Binding this site means covering grease without stranding polar groups. The target offers a helix face with Leu168 and Ala169 beside the polar Gln172, a strand carrying Tyr182 and Leu183, and a loop-and-helix corner where Phe223, Leu226 and Pro227 sit next to His222 and Asn224. Arg194 adds a positive charge at the edge. A binder has to bury the hydrophobic patches while giving the polar groups among them something to pair with.

The target is a HAD superfamily hydrolase from Streptococcus, and the chain shown may be one domain of it. Every structure and every effect on binding described here is a computational inference, not an observation.

Target sequence: MRDIKLIVSDIDGTVLDKEHQLDSRLRADLEKLSQQEIPFCLASARSPLGIHPIQEELGLQAPLVAYNGALIGQFQDQTFDILHDIPIQAQDVERLVYLIEENFPEIAIGIYAGKDWHVAERNQWIDLEANITGEIPILTTFKSFLAEKIPVHKFLLIGEEKDIAHLLAFLQEEDFPETAFYLSKANYLEITNRSVSKAHALEILAAIYGLSLEQTLAFGDHFNDLPMLQAAGIGVAMGNAPQAVQDAADQVTADNSQNGVSLYLENFLLADTL

The binder is a 75-residue minibinder built mostly of helices. In its starting model, Leu29, Glu30 and Lys32 on its second helix lie along the target's Leu168, Ala169, Gln172 and Leu183. Its third helix brings Tyr39 and Phe42 to the target's Phe223, and Tyr40 to Asn68 and Tyr182. Ser43 and Tyr44 follow at Asn224, and Phe55 on the fourth helix reaches His222, Phe223 and Pro242.

Starting binder sequence: GKREKITAYLLKAGMSPEQVEKFFERLELEAKGGQENVYYFFSYGWEDDEQEKLFEAAADPEALQLIIELWEELK

The predicted pose of the binder on its target:
Amino acid sequence: MRDIKLIVSDIDGTVLDKEHQLDSRLRADLEKLSQQEIPFCLASARSPLGIHPIQEELGLQAPLVAYNGALIGQFQDQTFDILHDIPIQAQDVERLVYLIEENFPEIAIGIYAGKDWHVAERNQWIDLEANITGEIPILTTFKSFLAEKIPVHKFLLIGEEKDIAHLLAFLQEEDFPETAFYLSKANYLEITNRSVSKAHALEILAAIYGLSLEQTLAFGDHFNDLPMLQAAGIGVAMGNAPQAVQDAADQVTADNSQNGVSLYLENFLLADTL
Amino acid sequence: GKREKITAYLLKAGMSPEQVEKFFERLELEAKGGQENVYYFFSYGWEDDEQEKLFEAAADPEALQLIIELWEELK
């Protein structure tokens, strides 16, 4: 087996199944990896506050990758330290808030800056997202928020499907060469810096640890994981991944419902430590 | 061309004509939206049954390649 010194794993569909149940063996396996000084870093579309409870349940203190790579940081005690970030350009943040408030007043605007989720009001859309994630937004006015000039890592825009589709088309006719827009759900539009990716985040994590990509292993289960799996020294697709993702990965492990992550670790990295 | 071939793969995977039309509407919209790669398009924004059918179609390497090529043309 290749000399692996860093592991990065997606969360949803990888260490969590559809019922949001963790791989039941994983905490014990990660304690053994920690004894070997091999960090295990979670990577996700989620905010740091959305990832942290999963880290706590797994006993992890390693860096995390939030917002699909826009933010890499580490919780120490009760503080969050940013190690690397790729914020949306400040002028684009201001333009987006202005254009959306003026032209799409029915769409809820969420702004993620560092670990914090900022909204102008609680409404049905913000309450829906808060209920899904368990996160609590910070109420602000966007005028005062923008005056603070805090780096912004992600927008989350929630509304009716028709309004979100119109918003996306509208923004594409505007000139935003440094930002990317994608639908995370039919009624959810997300915005990040164009250069954000999990593959790039893997490169940054490896560099933080003084490692080459050849010394990294990545777990994933979805198409958006594929560039990360291909960049890693060993890319491992979950058994629940689409066939095309399994075919492009270096190896395939069991389905997430059969503890595929811990099974792989036990068979290939921890065999001597039973 | 590519649209006709992709349509055939999507229909074979079980998509309705309405789901196929939605696929192309989203493809055109999102390719122009500045996402660097098509993998976000595959990953997000689908109803569960639509996504299952999309993944079934994309399991064929020709279908996957055609979709990637069309994305790059529209980008």
């Amino acid at each position: 087996m290749r000399d692996i010194k860093l592991i990065v794993s997606d969360i949803d569909g990888t260490v969590l199944d559809k019922e949001h149940q963790l791989d039941s063996r994983l905490r014990a396996d990660l304690e053994k990896l920690s004894q070997q000084e091999i960090p295990f870093c979670l990577a996700s579309a989620r905010s740091p506050l959305g990832i942290h409870p999963i880290q706590e349940e797994l006993g992890l203190q390693a860096p995390l990758v939030a917002y699909n790579g826009a933010l890499i940081g580490q919780f120490q005690d009760q503080t969050f330290d940013i190690l690397h970030d790729i914020p949306i350009q400040a002028q684009d943040v201001e333009r987006l808030v202005y254009l959306i408030e003026e032209n799409f007043p029915e769409i809820a605007i969420g702004i993620y800056a560092g670990k914090d989720w900022h909204v102008a009001e609680r409404n049905q859309w913000i309450d829906l997202e808060a209920n899904i994630t368990g996160e609590i937004p910070i109420l602000t006015t966007f005028k005062s928020f923008l005056a603070e000039k805090i780096p912004v890592h992600k927008f989350l825009l929630i509304g009716e499907e028709k309004d979100i589709a119109h918003l996306l088309a509208f923004l594409q006719e505007e000139d935003f060469p440094e930002t990317a827009f994608y639908l995370s759900k039919a009624n959810y539009l997300e915005i990040t810096n164009r250069s954000v990716s999990k593959a790039h985040a893997l490169e940054i994590l490896a560099a933080i640890y003084g490692l080459s990509l050849e010394q990294t292993l990545a777990f994933g289960d979805h198409f958006n994981d594929l560039p990360m799996l291909q960049a890693a020294g060993i890319g491992v697709a979950m058994g629940n991944a689409p066939q095309a993702v399994q075919d492009a990965a270096d190896q395939v492990t069991a389905d997430n419902s059969q503890n595929g992550v811990s099974l792989y670790l036990e068979n290939f990295l921890l065999a001597d430590t039973l | 061309g590519k649209r006709e071939k992709i349509t055939a793969y999507l229909l074979k995977a079980g998509m309705s004509p309405e789901q196929v039309e939605k696929f192309f509407e989203r493809l055109e919209l999102e390719a122009k939206g500045g996402q660097e790669n098509v993998y976000y398009f595959f990953s997000y924004g689908w109803e569960d049954d639509e996504q299952e059918k999309l993944f079934e179609a994309a399991a064929d390497p020709e279908a996957l390649q055609l979709i990637i090529e069309l994305w790059e043309e529209l980008k």

The first round makes two replacements, p.Leu29Phe and p.Ala59Pro. Leu29 rests against the target's Leu168, Ala169 and Gln172, and its backbone hydrogen-bonds to Gln172. Ala59, on the fourth helix, only grazes the target's Gln243. The pair is computed to be strongly unfavorable, and the working design stays as it was. Neither new residue settles into a position the model trusts, so there are no new contacts to interpret. One likely contributor is proline's tendency to disrupt a helix, but the two replacements cannot be separated here.

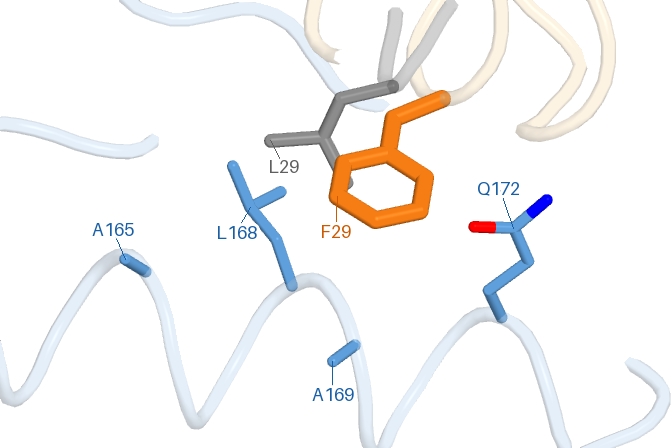
Close-up of p.Leu29Phe, with the old side chain in gray, the new one in orange and the target's Ala165, Leu168, Ala169 and Gln172 in blue. Dashes in these pictures mark polar contacts in a single prediction; the text goes by what most predictions agree on, which may be fewer bonds.

The second round tests p.Tyr44Phe alone. Tyr44 sits in the loop after the third helix, against the target's Tyr182, Ser184 and Asn224, with a hydrogen bond to Asn224. Removing its hydroxyl is computed to be neutral, so the working design is kept. Phe44 touches the same three residues without the hydrogen bond. The aromatic ring probably matters more here than the hydroxyl.

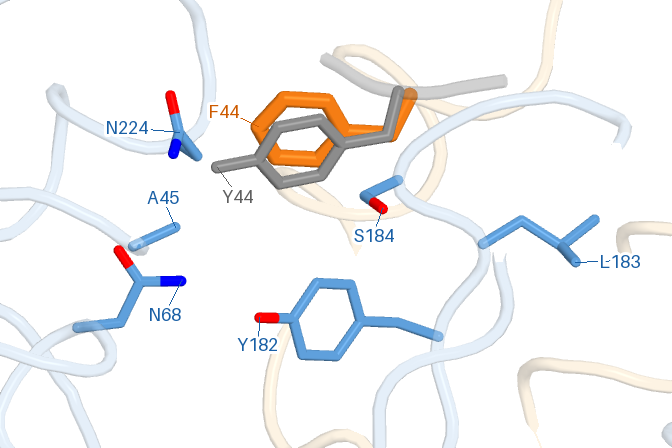
Close-up of p.Tyr44Phe, with the target's Ala45, Asn68, Tyr182, Leu183, Ser184 and Asn224.

Next comes p.Leu64Asn, another single replacement. Leu64, on the fifth helix, makes only marginal contact with the target's Phe223 and Ala244. The change is nevertheless computed to be highly unfavorable, and it is not carried forward. Asn64 grazes the same two residues, while the backbone hydrogen bond from the binder's Gly34 to the target's Arg194 disappears. A polar amide is a poor match for such hydrophobic neighbors, though contacts this slight do not fully explain so large a loss.

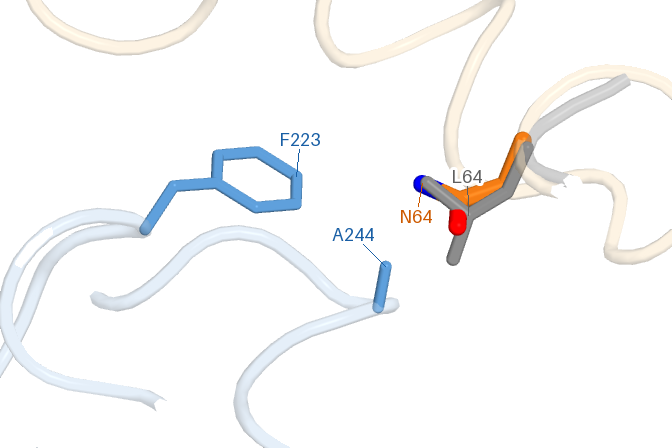
Close-up of p.Leu64Asn, with the target's Phe223 and Ala244.

The fourth round pairs p.Glu30Ser with p.Phe42Ile. Glu30 lies against the target's Leu183, and Phe42, on the third helix, against Phe223. Together they are computed to be far from favorable, a large step down, and the working design stands. Ser30 no longer holds a steady contact with the target. Ile42 still meets Phe223, and the binder's Ala58 and Leu64 now reach that residue too, but the backbone pairing between the binder's Gly33 and the target's Phe181 is lost. The short serine may simply leave Leu183 less covered; how much each replacement costs remains open.

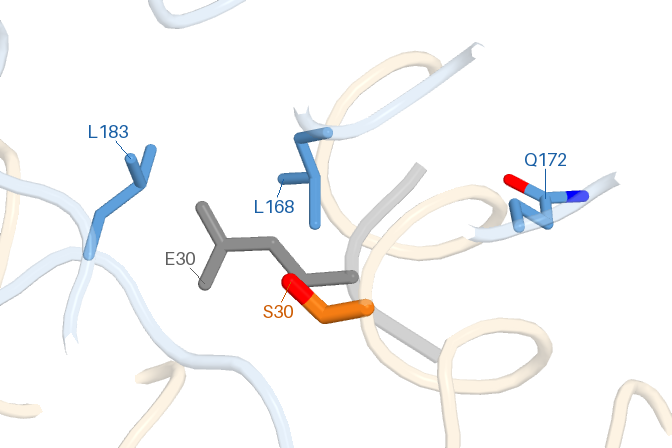
Close-up of p.Glu30Ser, with the target's Leu168, Gln172 and Leu183.

Two aromatic residues become histidine in the following round: p.Tyr44His and p.Phe55His. Tyr44 has the contacts described above, and Phe55 covers the target's His222, Phe223 and Pro242. The result is computed to be unfavorable, so neither histidine is kept. His44 retains only Ser184 of its former neighbors, and His55 keeps Phe223 and Pro242 but loses His222. The smaller, more polar rings probably cover this surface less well, and the data do not say which one matters more.

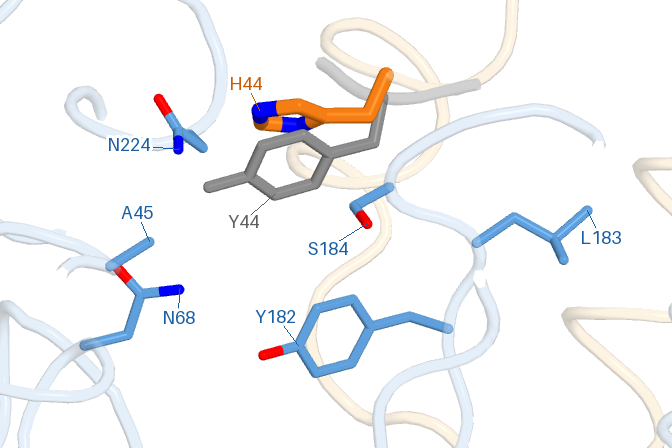
Close-up of p.Tyr44His, with the target's Ala45, Asn68, Tyr182, Leu183, Ser184 and Asn224.

The sixth round returns to p.Leu29Phe, now beside p.Tyr39Thr. Leu29 still covers Leu168, Ala169 and Gln172 on the target, while Tyr39 lies across Phe223, Leu226 and Pro227. This combination, too, is computed to be unfavorable, and the working design does not change. Phe29 keeps its backbone hydrogen bond to Gln172 but loses the side-chain packing, and Thr39 no longer reaches Leu226. Elsewhere, Tyr40 gains a hydrogen bond to the target's Asn68, while Glu30 loses Leu183 and Gly34 loses Arg194. Lost hydrophobic cover at both sites is a reasonable explanation.

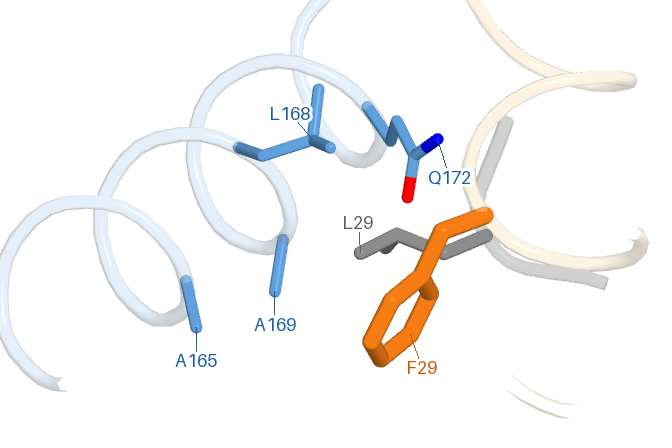
Close-up of p.Leu29Phe, with the target's Ala165, Leu168, Ala169 and Gln172.

In the next round p.Glu30Arg joins p.Gly33His. Glu30 touches the target's Leu183, and Gly33 pairs backbone to backbone with Phe181. The computed effect is neutral, and the replacements are not adopted. Arg30 still covers Leu183, and the side chain of His33 packs on Gln172 and hydrogen-bonds to its backbone. Lys32 also gains a salt bridge with the target's Glu173, and Gln35 picks up hydrogen bonds to the backbone of Phe176 and Phe181. These gains may offset the lost Gly33 pairing, leaving little net change.

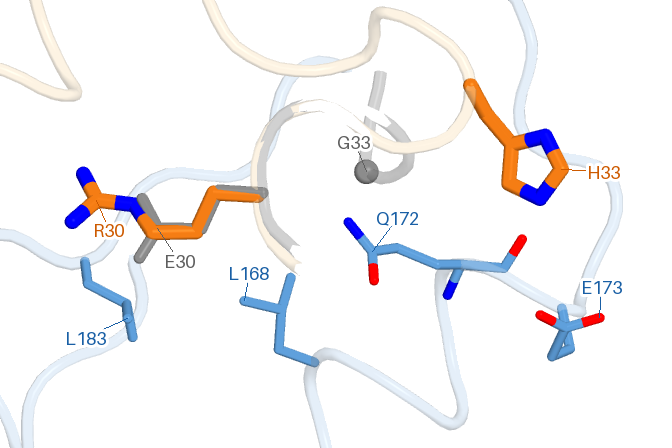
Close-up of p.Gly33His and p.Glu30Arg, with the old binder laid onto the new pose and the target's Leu168, Gln172, Glu173 and Leu183.

The eighth round changes one residue, p.Phe55Asp, exchanging a large aromatic for a small acid. Phe55 packs on the target's His222, Phe223 and Pro242. The replacement is computed to be favorable, and Asp55 enters the working design. It hydrogen-bonds to His222 and still touches Pro242, giving up Phe223. Nearby, the side chain of Ser43 gains contact with His222 and a hydrogen bond to the backbone of Phe223, and Tyr40 gains one to Asn68, at the cost of the Gly33 pairing with Phe181. A polar partner for His222 probably outweighs the lost aromatic surface.

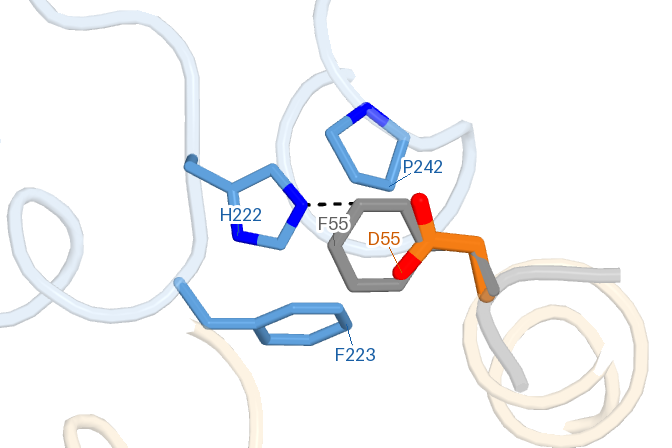
Close-up of p.Phe55Asp, with the target's His222, Phe223 and Pro242.

Against this updated design, p.Leu29Phe is tried with p.Ser43Met. Leu29 now packs on the target's Leu168 and Ala169 and keeps its backbone hydrogen bond to Gln172. Ser43 is a polar hub: its side chain hydrogen-bonds to His222 and Asn224 and to the backbone of Phe223 and Asn224. The pair is computed to be severely unfavorable and is dropped. Neither new residue has a reliably modelled position. Methionine cannot replace serine's hydrogen bonds, which is a likely part of the loss, but Phe29 may contribute as well.

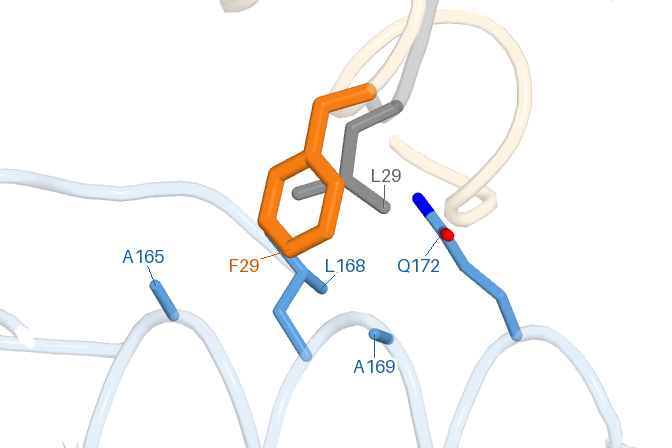
Close-up of p.Leu29Phe, with the target's Ala165, Leu168, Ala169 and Gln172.

The tenth round combines p.Phe42Leu and p.Ser43Asp. Phe42 packs on the target's Phe223, and Ser43 holds the hydrogen bonds just described. The outcome is computed to be unfavorable, and the working design remains. Yet Leu42 still meets Phe223, and Asp43 keeps all of serine's hydrogen bonds while adding contact with Phe223. The visible losses lie elsewhere: Tyr40 no longer hydrogen-bonds to Asn68, and Tyr44 no longer packs on Asn224. The contacts do not clearly explain this result.

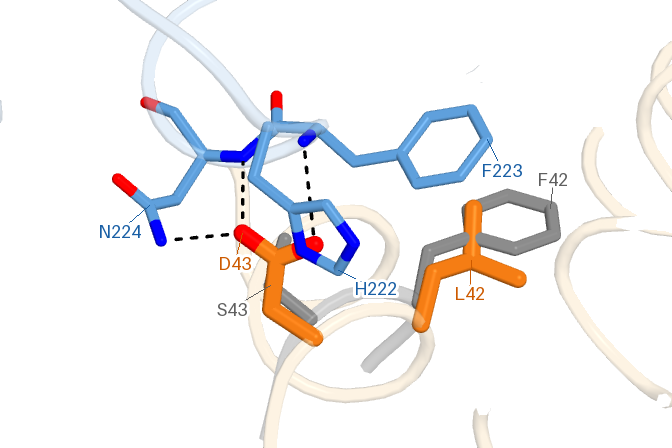
Close-up of p.Ser43Asp and p.Phe42Leu, with the target's His222, Phe223 and Asn224.

p.Tyr44Phe now returns on its own, this time in the design that carries Asp55. Tyr44 again packs on the target's Tyr182, Ser184 and Asn224 and hydrogen-bonds to Asn224. Once more the change is computed to make no real difference, and tyrosine stays. Phe44 keeps all the packing and loses only the hydrogen bond, which again suggests that the ring does most of the work.

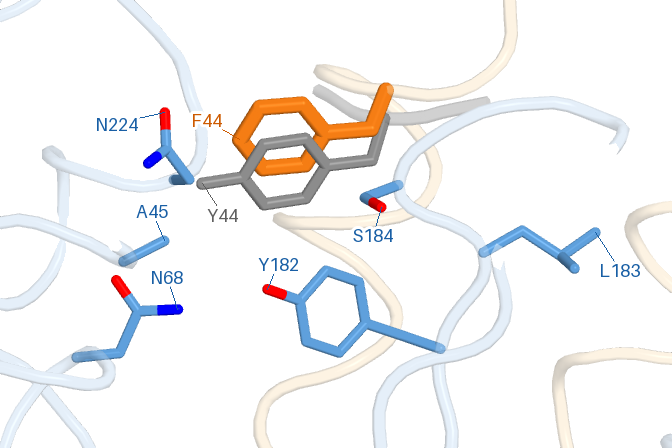
Close-up of p.Tyr44Phe, with the target's Ala45, Asn68, Tyr182, Leu183, Ser184 and Asn224.

The following round makes p.Ser43Asn and p.Asp55Val together. Ser43 bonds to His222, Asn224 and the nearby backbone, and Asp55 hydrogen-bonds to His222 and touches Pro242. The pair is computed to be deeply unfavorable, so both original residues stay. Asn43 keeps its bonds to His222 and the backbone but loses the one to the Asn224 side chain. Val55 touches only Pro242, and Tyr40 loses its packing on Asn68. Valine cannot hydrogen-bond to His222 through its side chain, a plausible share of the cost.

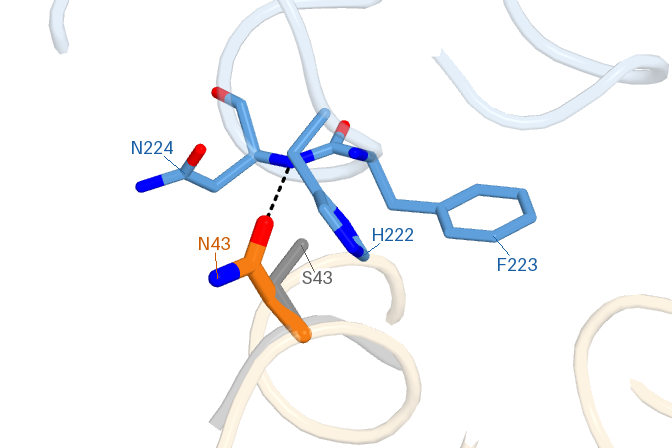
Close-up of p.Ser43Asn, with the target's His222, Phe223 and Asn224.

Round thirteen pairs p.Tyr40Asp with p.Asp55Phe, the latter restoring the starting residue. Tyr40 packs on the target's Asn68 and Tyr182 and hydrogen-bonds to Asn68; Asp55 pairs with His222. The combination is computed to be very unfavorable, and it goes no further. Asp40 barely meets Asn224, while Phe55 regains His222, Phe223 and Pro242. Glu36 forms a salt bridge with Arg194, but Leu29 loses its backbone bond to Gln172, and Ser43 loses its contact with His222 and its bond to the Phe223 backbone. A small charged residue is a poor substitute for tyrosine's packing on Tyr182, though the change at 55 may also contribute.

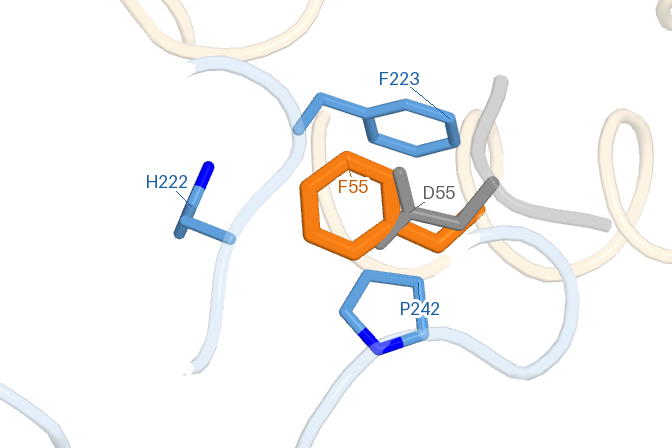
Close-up of p.Asp55Phe, with the target's His222, Phe223 and Pro242.

The next round joins p.Glu36Asp to p.Tyr40Met. Glu36, in the loop before the third helix, is only just within reach of the target's Arg194, and Tyr40 has the contacts at Asn68 and Tyr182. The pair is computed to be favorable, and both replacements enter the working design. Asp36 forms a salt bridge with Arg194. Met40 still packs on Tyr182 but gives up Asn68 entirely. Opposite charges at 36 and a hydrophobic side chain at 40 both suit their surroundings, and the gain cannot be divided between them.

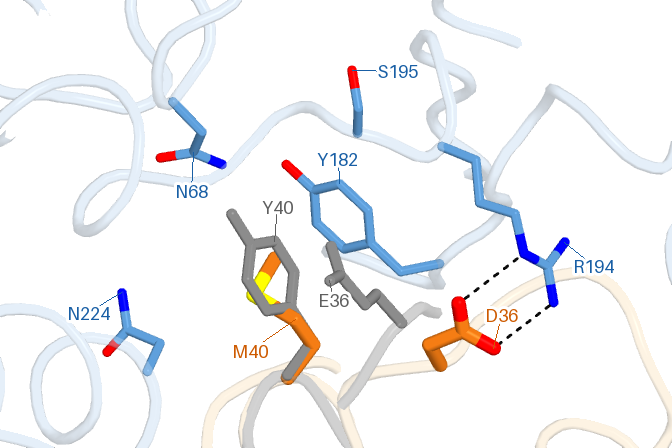
Close-up of p.Tyr40Met and p.Glu36Asp, with the target's Asn68, Tyr182, Arg194, Ser195 and Asn224.

p.Tyr44Phe appears again in the round after that, now with p.Ala58Leu. Tyr44 has its familiar neighbors, and Ala58, on the fourth helix, packs on the target's Phe223. Together they are computed to be favorable, and both are carried forward. Phe44 keeps its packing without the hydrogen bond, and Leu58 stays on Phe223 with a larger hydrophobic side chain. Because p.Tyr44Phe alone is neutral in two earlier backgrounds, Leu58 is the likelier source of the gain, although it is never tested alone.

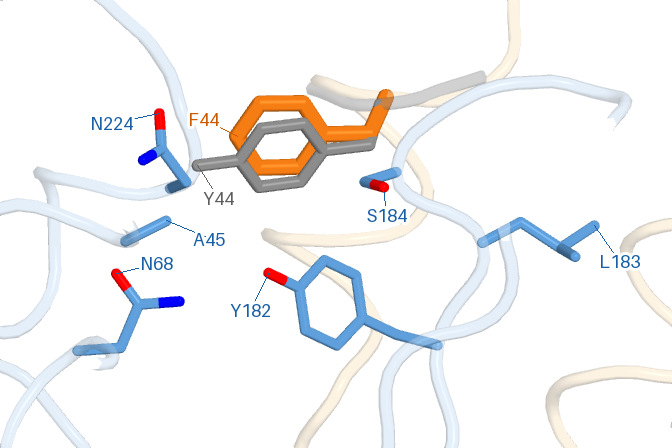
Close-up of p.Tyr44Phe, with the target's Ala45, Asn68, Tyr182, Leu183, Ser184 and Asn224.

This last working design is the best of the run, and its predicted binding is far better than that of the start. It carries Asp36, Met40, Phe44, Asp55 and Leu58.

Final binder sequence: GKREKITAYLLKAGMSPEQVEKFFERLELEAKGGQDNVYMFFSFGWEDDEQEKLDEALADPEALQLIIELWEELK

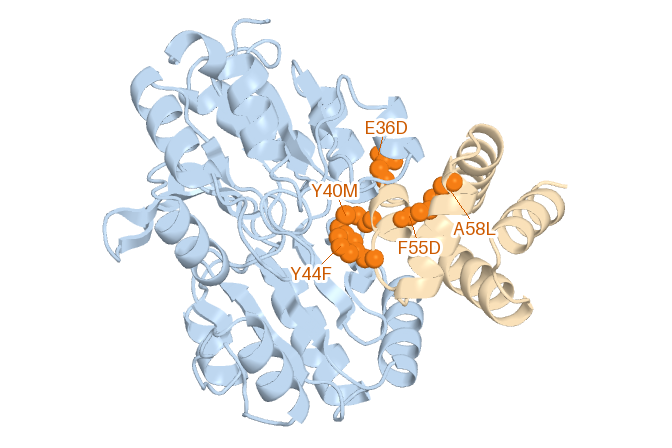
The whole final complex, with the target in pale blue, the binder in pale orange and the side chains that differ from the start shown as orange spheres.

The predictions favor a binder that treats this site as two kinds of surface. Around the target's Phe223, they favor hydrophobic side chains: Tyr39, Phe42 and Leu58 all pack there in the final model. Smaller replacements at 39 and 42 appear only in losing pairs, so the preference there is likely but not isolated. Leu64 should stay hydrophobic, since asparagine alone is predicted to be very costly. At 44 an aromatic ring suits Tyr182 and Ser184, and the hydroxyl seems optional; at 40 methionine fits a winning pair, whereas aspartate falls in a losing one.

The polar corner needs small, well-matched partners. Asp55 for His222 is the clearest single gain, and replacing it with valine or phenylalanine occurs only in losing pairs. Ser43 is best left alone: methionine, aspartate and asparagine all accompany predicted losses, even where most hydrogen bonds survive. An acid at 36 suits Arg194, with aspartate part of a winning pair.

Along the target's helix, Leu29 is the safer choice over Leu168 and Ala169, as phenylalanine sits in three losing pairs, though never alone. Position 30 needs enough length to cover Leu183, which glutamate and arginine both provide and serine does not. The things to avoid are proline within the fourth helix, polar residues facing the greasy patches, and hydrophobic ones that leave His222 without a partner.